Target, a DUF447 family protein: MIHETIVTTAAHDGRPHIAPMGVRFDDGLAILAPFRPSATLDNIIATQAAVINFTTDARVFAGCVTGYANDWPTLPATVVNSVRLADSLAHTELELHSLQDDPQRPILRMKSVYRETHGPFEGFNRAQNAVVEGAILVSRLFMLPAEKVDSEMAYLQIAIDKTAGERERVAWNWITAAVKRHRANARTSGESPQPDTALNTSAPERR

Starting nanobody, numbered sequentially along the chain: QVQLQESGGGLVQAGGSLRLSCAASGNIDSGQATGWYRQAPGKEREFVAAIAPDGSTNYADSVKGRFTISRDNAKNTVYLQMNSLKPEDTAVYYCASTFNPYWGQGTQVTVSS

Computed backbone of the complex, before any changes:
Amino acid sequence: MIHETIVTTAAHDGRPHIAPMGVRFDDGLAILAPFRPSATLDNIIATQAAVINFTTDARVFAGCVTGYANDWPTLPATVVNSVRLADSLAHTELELHSLQDDPQRPILRMKSVYRETHGPFEGFNRAQNAVVEGAILVSRLFMLPAEKVDSEMAYLQIAIDKTAGERERVAWNWITAAVKRHRANARTSGESPQPDTALNTSAPERR
Amino acid sequence: QVQLQESGGGLVQAGGSLRLSCAASGNIDSGQATGWYRQAPGKEREFVAAIAPDGSTNYADSVKGRFTISRDNAKNTVYLQMNSLKPEDTAVYYCASTFNPYWGQGTQVTVSS
């Protein structure tokens, strides 16, 4: 079973890093397998620590994967030399147990040393799931056929239209803007029906 | 946040070669594919090539067999080797990743006949 989580780490100097990451649990250990290059990997090697954050805030997933909002508030962890999300339902603090080194995809085995619940899970929301699936599509846009992406986005839009709140709509707008940015020829392959007003809130950055 | 910088553009004769570089800096994270796009004057920006974190690649049909994308993880740099260049390859070339939503200045490639 793979858990869709937010993994937080700190650089040696304390700078936070926030990454959506699938986490597996095996024999009481958390298993993380980032591809190189990875700030998450480098921070875990330097500090021997990480934090798993369990959240239903779809904006963190979409904002980090698209790059439209990747600087979310953090607090110091309770026991490890790392940070947690300031706003999450629960978090688990981890210490590095072992590293299986690899030139492309190292495996981190991490021991849970502290857990805390911050708020209740209030049930599934279809739009939150649609944002997570949309973020996965965005992370793979360069490798997927255009018609596959269009078909899946159209299906996910149904869940957004029926069940999205404010947070899910903000997150979904970042997802659709990222798809549009990838599609230089979107008009020739099945254009999104939404007007493109989201680009007016994105600062034109040269960095 | 990831910062991307394109370089290696220039003027070249048809049939010639260039190598473009996309140097990444800042908060690099796993799971990012890096891609190249190009935009000719008066045309829409189009996909050229991409490389995924596992080393798999994707190419536009117009460049298959002529262009090669590669990655040097030690330098955080993605390369686009462009061989057998044609006048229709003339464009500004941009690199992009999923974690950088903004376009940079790009690098100009001009292929003379």
């Amino acid at each position: 079973m793979i858990h869709e989580t937010i993994v937080t780490t700190a650089a040696h100097d304390g700078r936070p890093h926030i990454a959506p990451m699938g986490v597996r649990f095996d024999d009481g250990l958390a298993i993380l397998a980032p591809f190189r290059p990875s700030a998450t990997l480098d921070n875990i090697i330097a500090t021997q620590a990480a934090v798993i954050n369990f959240t239903t805030d779809a904006r963190v997933f979409a904002g980090c994967v698209t790059g439209y909002a990747n600087d979310w508030p953090t607090l110091p962890a309770t026991v490890v030399n790392s940070v947690r999300l300031a706003d999450s339902l629960a978090h688990t603090e981890l210490e590095l147990h072992s590293l299986q080194d690899d030139p492309q995809r190292p495996i981190l085995r991490m021991k849970s040393v502290y857990r805390e619940t911050h708020g209740p899970f209030e049930g599934f929301n279809r739009a939150q799931n649609a944002v997570v699936e949309g973020a996965i599509l965005v992370s793979r846009l360069f490798m997927l056929p255009a018609e596959k992406v269009d078909s899946e986005m159209a299906y996910l839009q149904i869940a957004i239209d029926k069940t999205a709140g404010e947070r899910e709509r903000v997150a979904w707008n970042w997802i659709t803007a990222a798809v549009k940015r990838h599609r230089a020829n979107a008009r020739t392959s099945g254009e999104s029906p939404q007007p493109d007003t989201a680009l007016n809130t994105s600062a034109p950055e040269r960095r | 946040q990831v910062q991307l910088q394109e370089s290696g553009g220039g003027l070249v004769q048809a049939g010639g070669s260039l190598r473009l570089s996309c140097a990444a800096s800042g908060n690099i994270d796993s799971g990012q594919a890096t891609g190249w796009y190009r935009q000719a004057p008066g045309k829409e920006r189009e996909f050229v090539a991409a490389i995924a974190p596992d080393g798999s690649t994707n190419y536009a049909d117009s460049v298959k067999g002529r262009f090669t994308i590669s990655r040097d993880n030690a330098k955080n740099t993605v390369y686009l080797q462009m061989n057998s260049l044609k006048p229709e390859d003339t464009a500004v070339y941009y690199c992009a990743s999923t974690f950088n939503p903004y376009w940079g200045q790009g690098t100009q490639v001009t292929v003379s006949s």

All structures and binding changes here came from computer prediction, and none was measured in the lab.

## Trial 1

All told, the S56E/F99T/N100G variant was predicted to bind more strongly, and it became the current lead. In CDR2, S56 had only grazed the target's M143. The longer, acidic E56 packed against it and formed a salt bridge with the target's R140.

In CDR3, T99 gave up phenylalanine's packing on target V65, rested against target T201 and took over the backbone hydrogen bond to target R181 from position 100. The salt bridge was an appealing explanation, but the swaps came together and the pose shifted, so none could take sole credit.

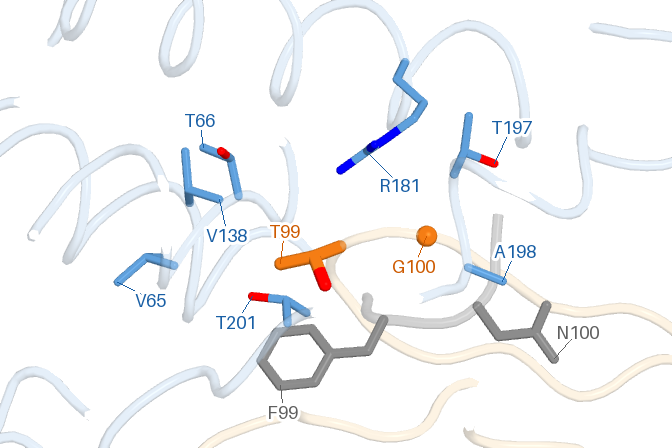
F99T/N100G near target V65, R181 and T201, with the old binder laid onto the new pose (old side chains gray, new ones orange, target residues blue). Each close-up shows one of several predicted models, with close polar atoms joined by dashes; the text goes by what most predictions agree on, which may be fewer bonds.

## Trial 2

I28L/A33P/P101Y was rated strongly affinity-reducing by the prediction and was dropped. In CDR1, L28 packed on the target's P37 just as isoleucine had, but P33 lost alanine's contact with target F142. In CDR3, P101 had packed on target N185 and P193, whereas the tyrosine only skimmed the surface. Either loss could have mattered, and proline's restricted backbone may also have strained CDR1.

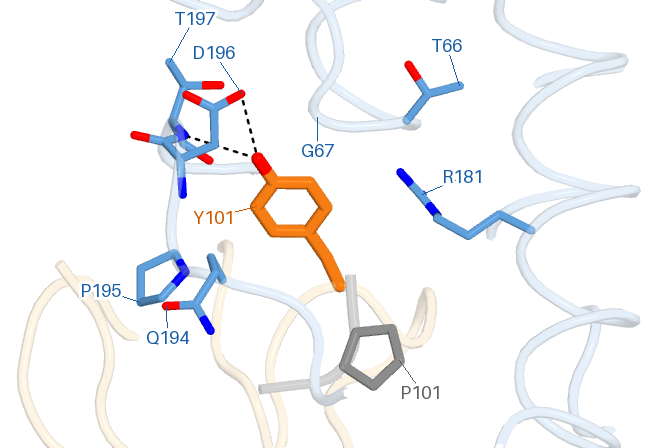
P101Y near target T66, G67, R181 and P195.

## Trial 3

With A52R/T98G, modelled binding dropped sharply. A52 in CDR2 had packed on the target's M143, and T98 in CDR3 on target S139 and F142. The variant could not be placed reliably, so its contacts were unknown. Arginine may have put positive charge too near target R140, while glycine removed a packing side chain and could have loosened the loop.

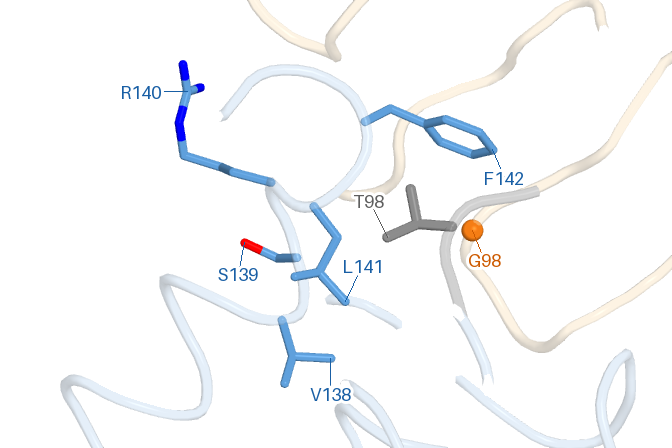
T98G by target S139 and F142, with the variant laid onto the earlier design's pose.

## Trial 4

The predicted call on T98S/T99F was essentially no change in binding, so the current lead stayed. S98, a methyl group smaller than threonine, kept the target's F142 but lost S139. The restored F99 packed on target S139 and V65, giving up the backbone hydrogen bond to target R181. Gains and losses across these CDR3 neighbors may simply have balanced.

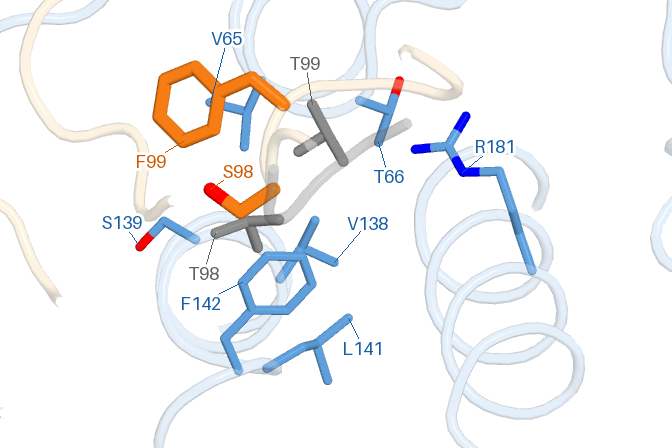
T98S/T99F among target V65, S139, F142 and R181.

## Trial 5

In the prediction, N58W behaved as a badly compromised binder. N58 in CDR2 had hydrogen-bonded to the backbone of the target's F142 and packed on M143. With tryptophan, no dependable complex emerged. Since this swap stood alone, it suggested that the site suited a compact amide, which could reach the target backbone where a bulky indole probably could not fit.

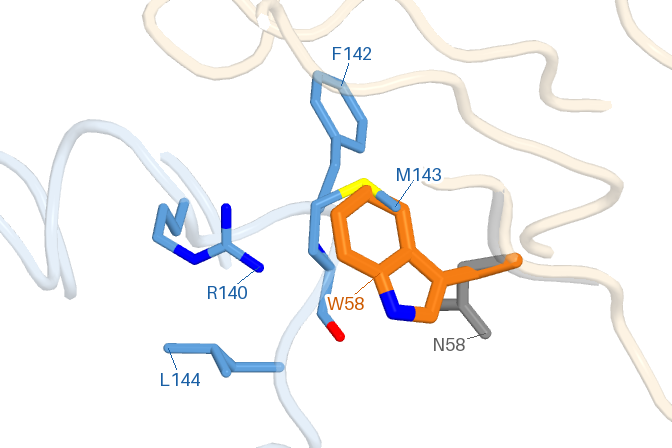
N58W beside target F142 and M143, with the variant laid onto the earlier design's pose.

## Trial 6

Overall, Q32S/A52G/D54N was expected to bind far more weakly, and its placement on the target was uncertain. Q32 in CDR1 had hardly met the target's T201, while in CDR2, A52 had packed on target M143 and D54 on target F35. Glycine removed the methyl group facing M143, and asparagine removed a negative charge. Both were plausible costs, but the trial could not separate them.

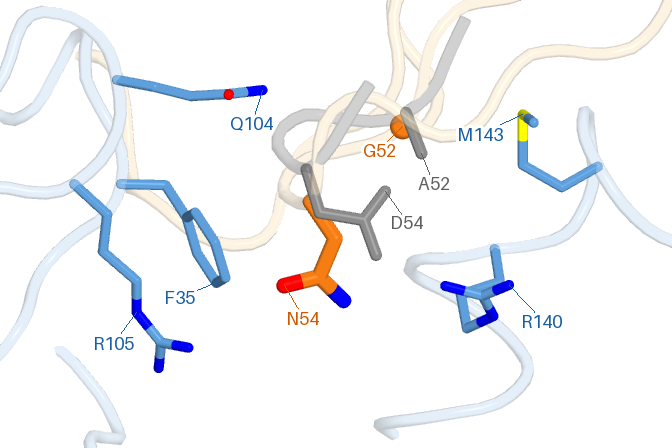
A52G/D54N near target F35, Q104, R140 and M143.

## Trial 7

S30I/I51K/S97I came out as affinity-reducing in the model. S30 in CDR1 had hydrogen-bonded to the backbone of the target's F35 and P37 and packed on S38, but I30 only brushed that loop. K51 in CDR2 and I97 in CDR3 made just glancing contact with target M143 and F142, respectively. Position 51 usually points into a nanobody's core, so a charge there may have unsettled CDR2.

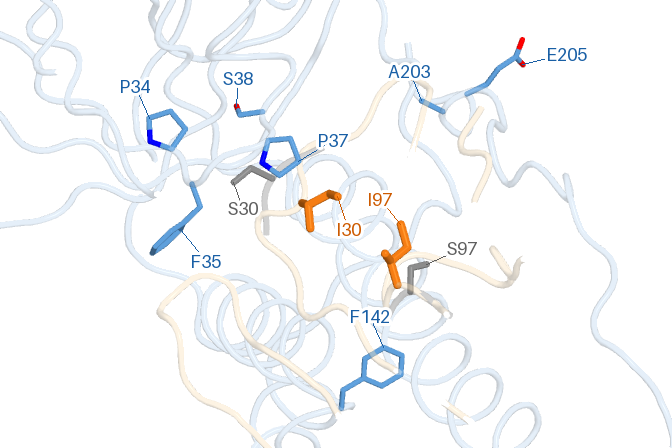
S30I/S97I with target F35, P37, S38 and F142.

## Trial 8

Q32V/P53L/T98F sent predicted binding steeply down. V32 in CDR1 made no lasting contact, and L53 in CDR2 kept proline's packing on the target's F35. F98 in CDR3 actually touched more than threonine had, adding target V138 to S139 and F142.

Elsewhere, however, the binder's S30 lost its hydrogen bond to F35, and framework F47 came off F142. The larger side chains may have displaced contacts worth more than they added.

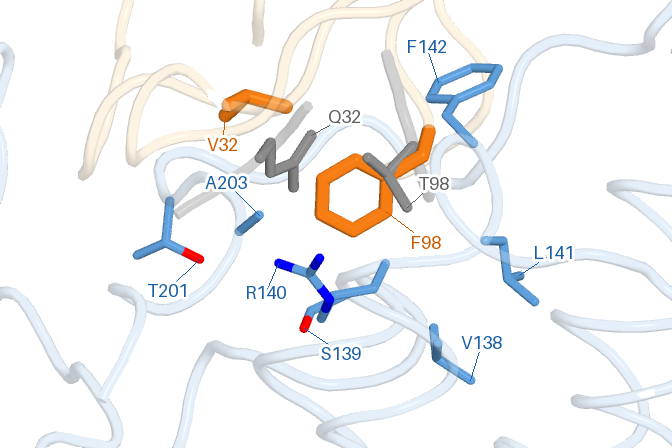
Q32V/T98F with target V138, S139, F142 and T201.

## Trial 9

The call on S30Y was that it did little to predicted binding, and it was not kept. The pose shifted, and the tyrosine packed on the target's P20 in place of serine's hydrogen bonds to the F35–P37 loop. Those CDR1 bonds were apparently replaceable, so their loss did not necessarily explain the result in trial 7.

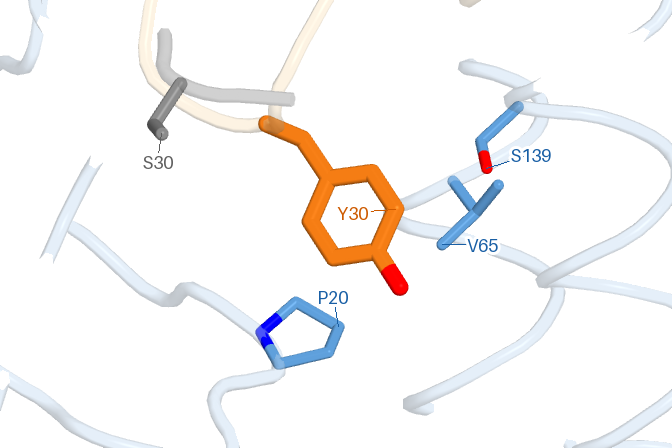
S30Y near target P20, V65 and S139, with the old binder laid onto the new pose.

## Trial 10

A50F/Y102F behaved as a much poorer binder in the model, with no trustworthy pose. A50 in CDR2 had packed directly on the target's F142, and Y102 in CDR3 on target P195. The second swap removed only a hydroxyl, while the first added a whole ring where a methyl already met the target. Crowding at position 50 was the likelier cause, though it was not isolated.

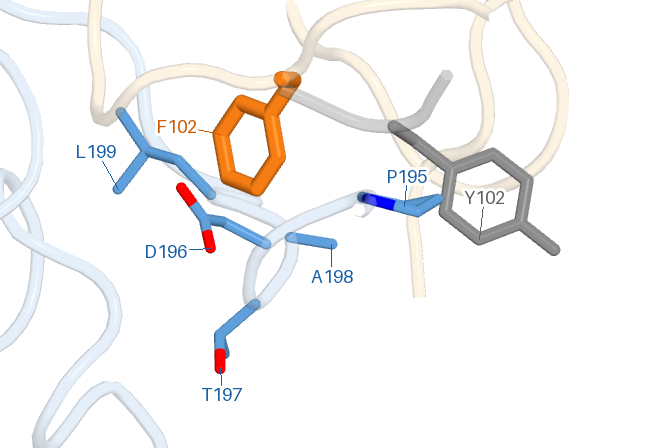
Y102F near target P195, T197 and L199.

## Trial 11

On the whole, Q32F/A52M was predicted to bind far more strongly, and it took over as the current lead. A52 had reached only the target's M143, whereas M52 packed on both M143 and R140. A flexible, uncharged side chain could plausibly lie along methionine and the hydrocarbon stem of arginine, offering reach that glycine lacked without the charge of R52.

F32 had no stable target contact, though it might have reshaped CDR1. The pose shifted, the binder's D29 gained hydrogen bonds to target S38 and T40, and framework N76 settled against target P37. The gain belonged to the pair.

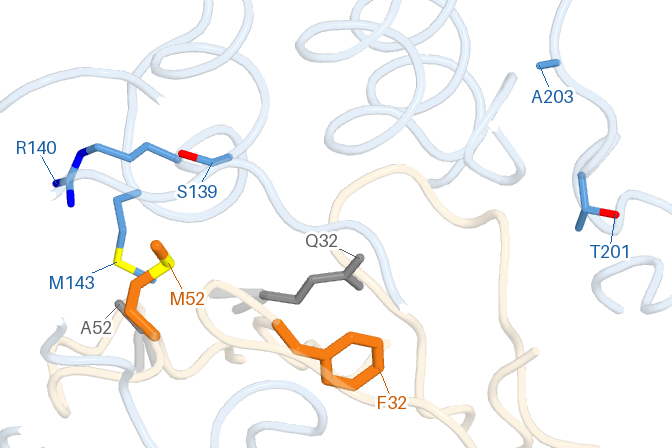
Q32F/A52M with target S139, R140, M143 and T201.

## Trial 12

The prediction marked T98M/G100R as severely affinity-reducing, and the variant found no convincing placement. In CDR3, T98 had packed on the target's F142, and G100 had lightly touched target R181 and N185. Both replacements were longer, and arginine could have brought like charges together near R181. Crowding and repulsion were both possible explanations.

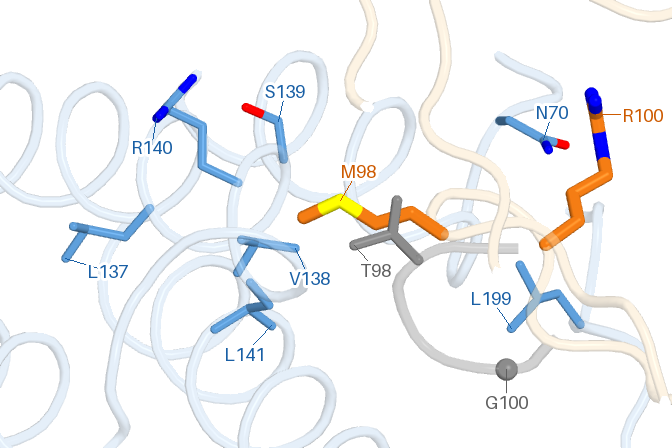
T98M/G100R near target V138, S139 and L141, with the variant laid onto the earlier design's pose.

## Trial 13

With D29Q/Y102A, computed binding fell. D29 in CDR1 had hydrogen-bonded to the target's H17, S38 and T40. Q29 traded these for packing on target H17 and A19 and a hydrogen bond to the backbone of I18. The short carboxylate probably suited that polar cluster better. A102 in CDR3 lost only faint contacts, although removing the ring could also have affected the loop's shape.

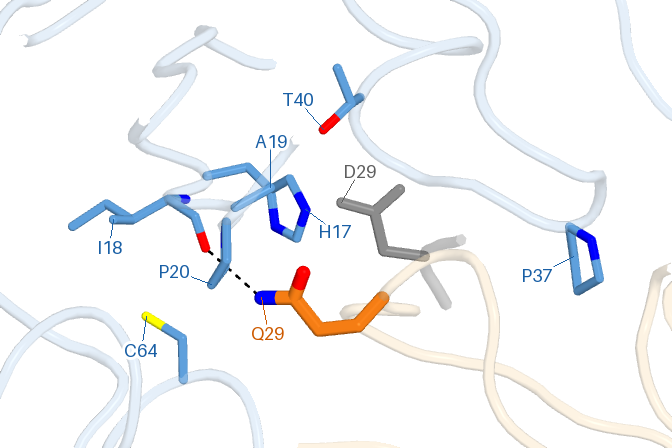
D29Q among target H17, I18, A19 and T40.

## Trial 14

For P53L/D54A/N58L, the predicted call was a large loss of binding, with no reliable complex to inspect. In CDR2, P53 and D54 had packed on the target's F35, and the backbone of D54 had hydrogen-bonded to target Q104. Leucine at 58 was close to asparagine in size but could not make its side-chain hydrogen bond to target F142. That fitted the N58W result, though the other swaps may have contributed.

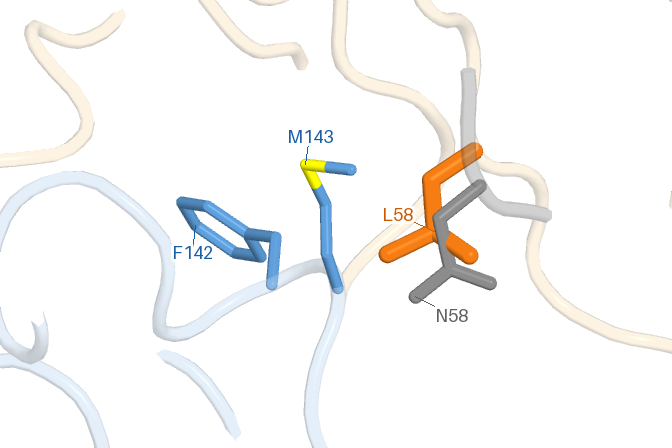
N58L beside target F142 and M143.

## Trial 15

A50P was modelled as a heavily compromised binder. The proline still packed on the target's F142, but the binder's A33 lost its contact with that ring. This small change hardly explained so large a drop. Proline lacks a backbone NH and fits poorly within a strand, so it may have distorted the start of CDR2.

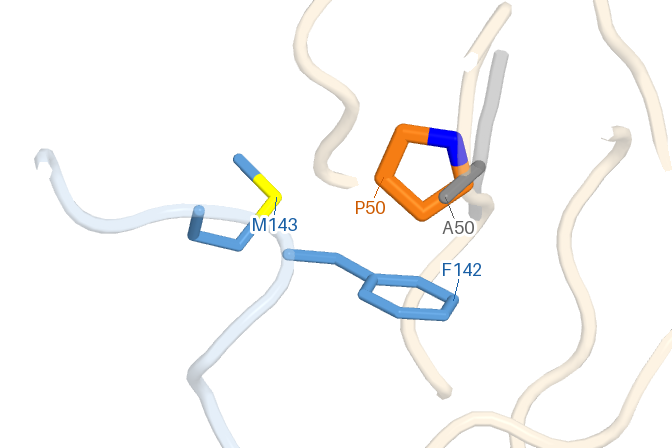
A50P next to target F142 and M143.

## Trial 16

All told, G100H was expected to bind more weakly. Glycine's light touches on the target's R181 and N185 disappeared, and histidine found no regular partner, although the binder's T98 gained a backbone hydrogen bond to R181. The contacts left the decline largely unexplained. Glycine may have allowed a CDR3 turn that larger residues disfavored, which would also fit the G100R variant.

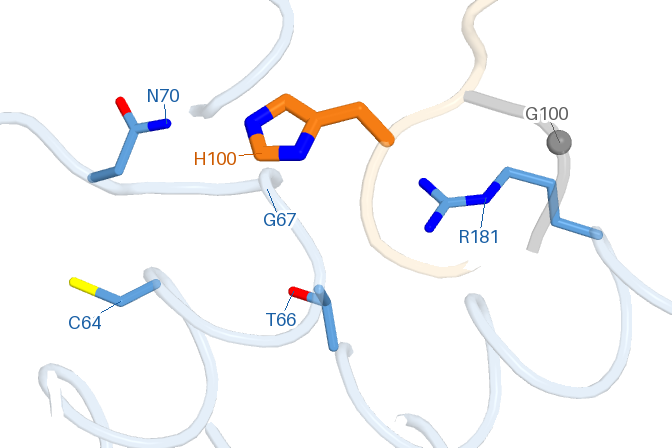
G100H near target T66, G67 and R181, with the old binder laid onto the new pose.

## Trial 17

I51F was classed as strongly affinity-reducing in the prediction. I51 had only grazed the target's M143, and F51 had no persistent contact. Yet the pose shifted, and framework Y37 lost its packing on target N185 while framework R71 gained a hydrogen bond to the backbone of target R36. As with I51K, the effect may have been indirect, through the core packing that supported CDR2.

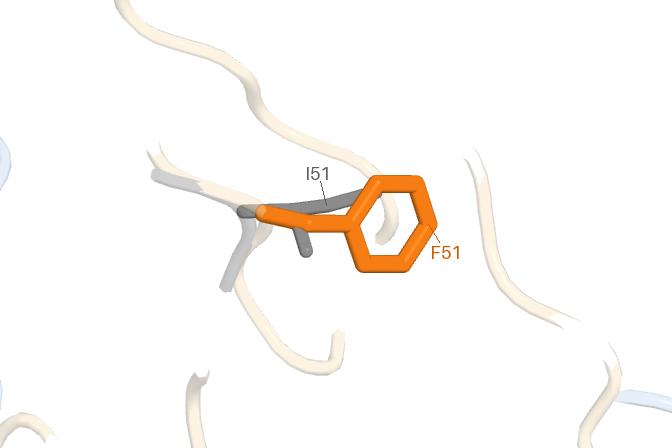
I51F, with no target residue close enough to be drawn.

## Trial 18

With P101L, predicted binding rose, and the variant became the current lead. P101 in CDR3 had packed on the target's R181 and L199, while leucine packed on target G67. Framework Y37 and the backbone of the binder's T98 both gained hydrogen bonds to target N185. Releasing proline's constraint may have let CDR3 settle against that helix. The side chain could have mattered too, since the earlier variant containing P101Y fared badly, albeit with other swaps.

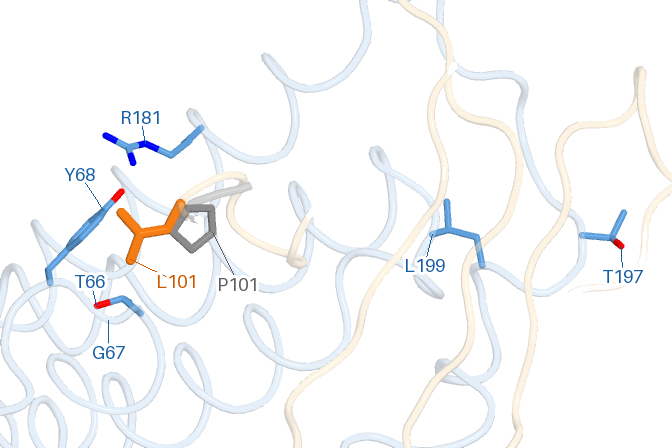
P101L near target G67, Y68, R181 and L199.

## What the predictions favor

The best design overall carried Q32F/A52M/S56E/F99T/N100G/P101L and was predicted to bind far better than the starting nanobody, with a confidently modelled interface.

Final sequence: QVQLQESGGGLVQAGGSLRLSCAASGNIDSGFATGWYRQAPGKEREFVAAIMPDGETNYADSVKGRFTISRDNAKNTVYLQMNSLKPEDTAVYYCASTTGLYWGQGTQVTVSS

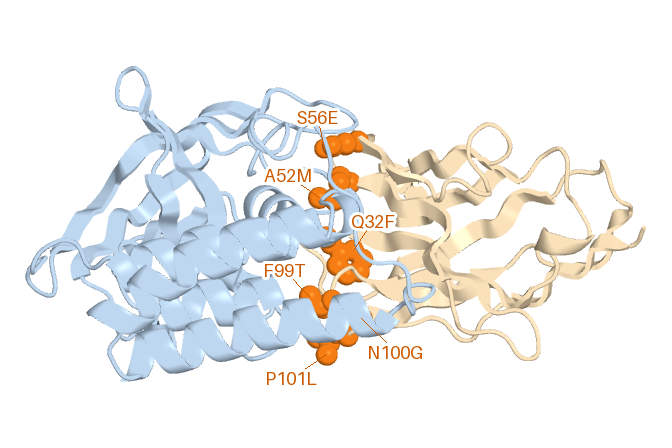
The final complex, with the target pale blue, the binder pale orange and side chains that differ from the start as orange spheres.

The predictions centered on the target's R140, F142 and M143. Around F142, they favored small binder residues at A33, A50 and T98, alongside the framework aromatics Y37 and F47. Serine at 98 was tolerated when paired with F99. They also favored an amide at binder position 58 for the F142 backbone, a flexible nonpolar M52 across R140 and M143, and an acidic E56 opposite R140, though the last two arrived with other swaps.

On one flank, the favored design used the short, acidic D29 to hydrogen-bond with target H17, S38 and T40, while its P53 and D54 covered target F35. Binder position 30 accepted serine or tyrosine. On the other flank, the predictions favored G100 and L101 in CDR3, with the binder's Y37 and T98 backbone bonding to target N185.

The clearest things to avoid, each tested alone, were proline at binder position 50, phenylalanine at 51, tryptophan at 58 and histidine at 100. Combinations that put bulk at 50 or 98, or arginine at 52 or 100, also fared poorly in the predictions.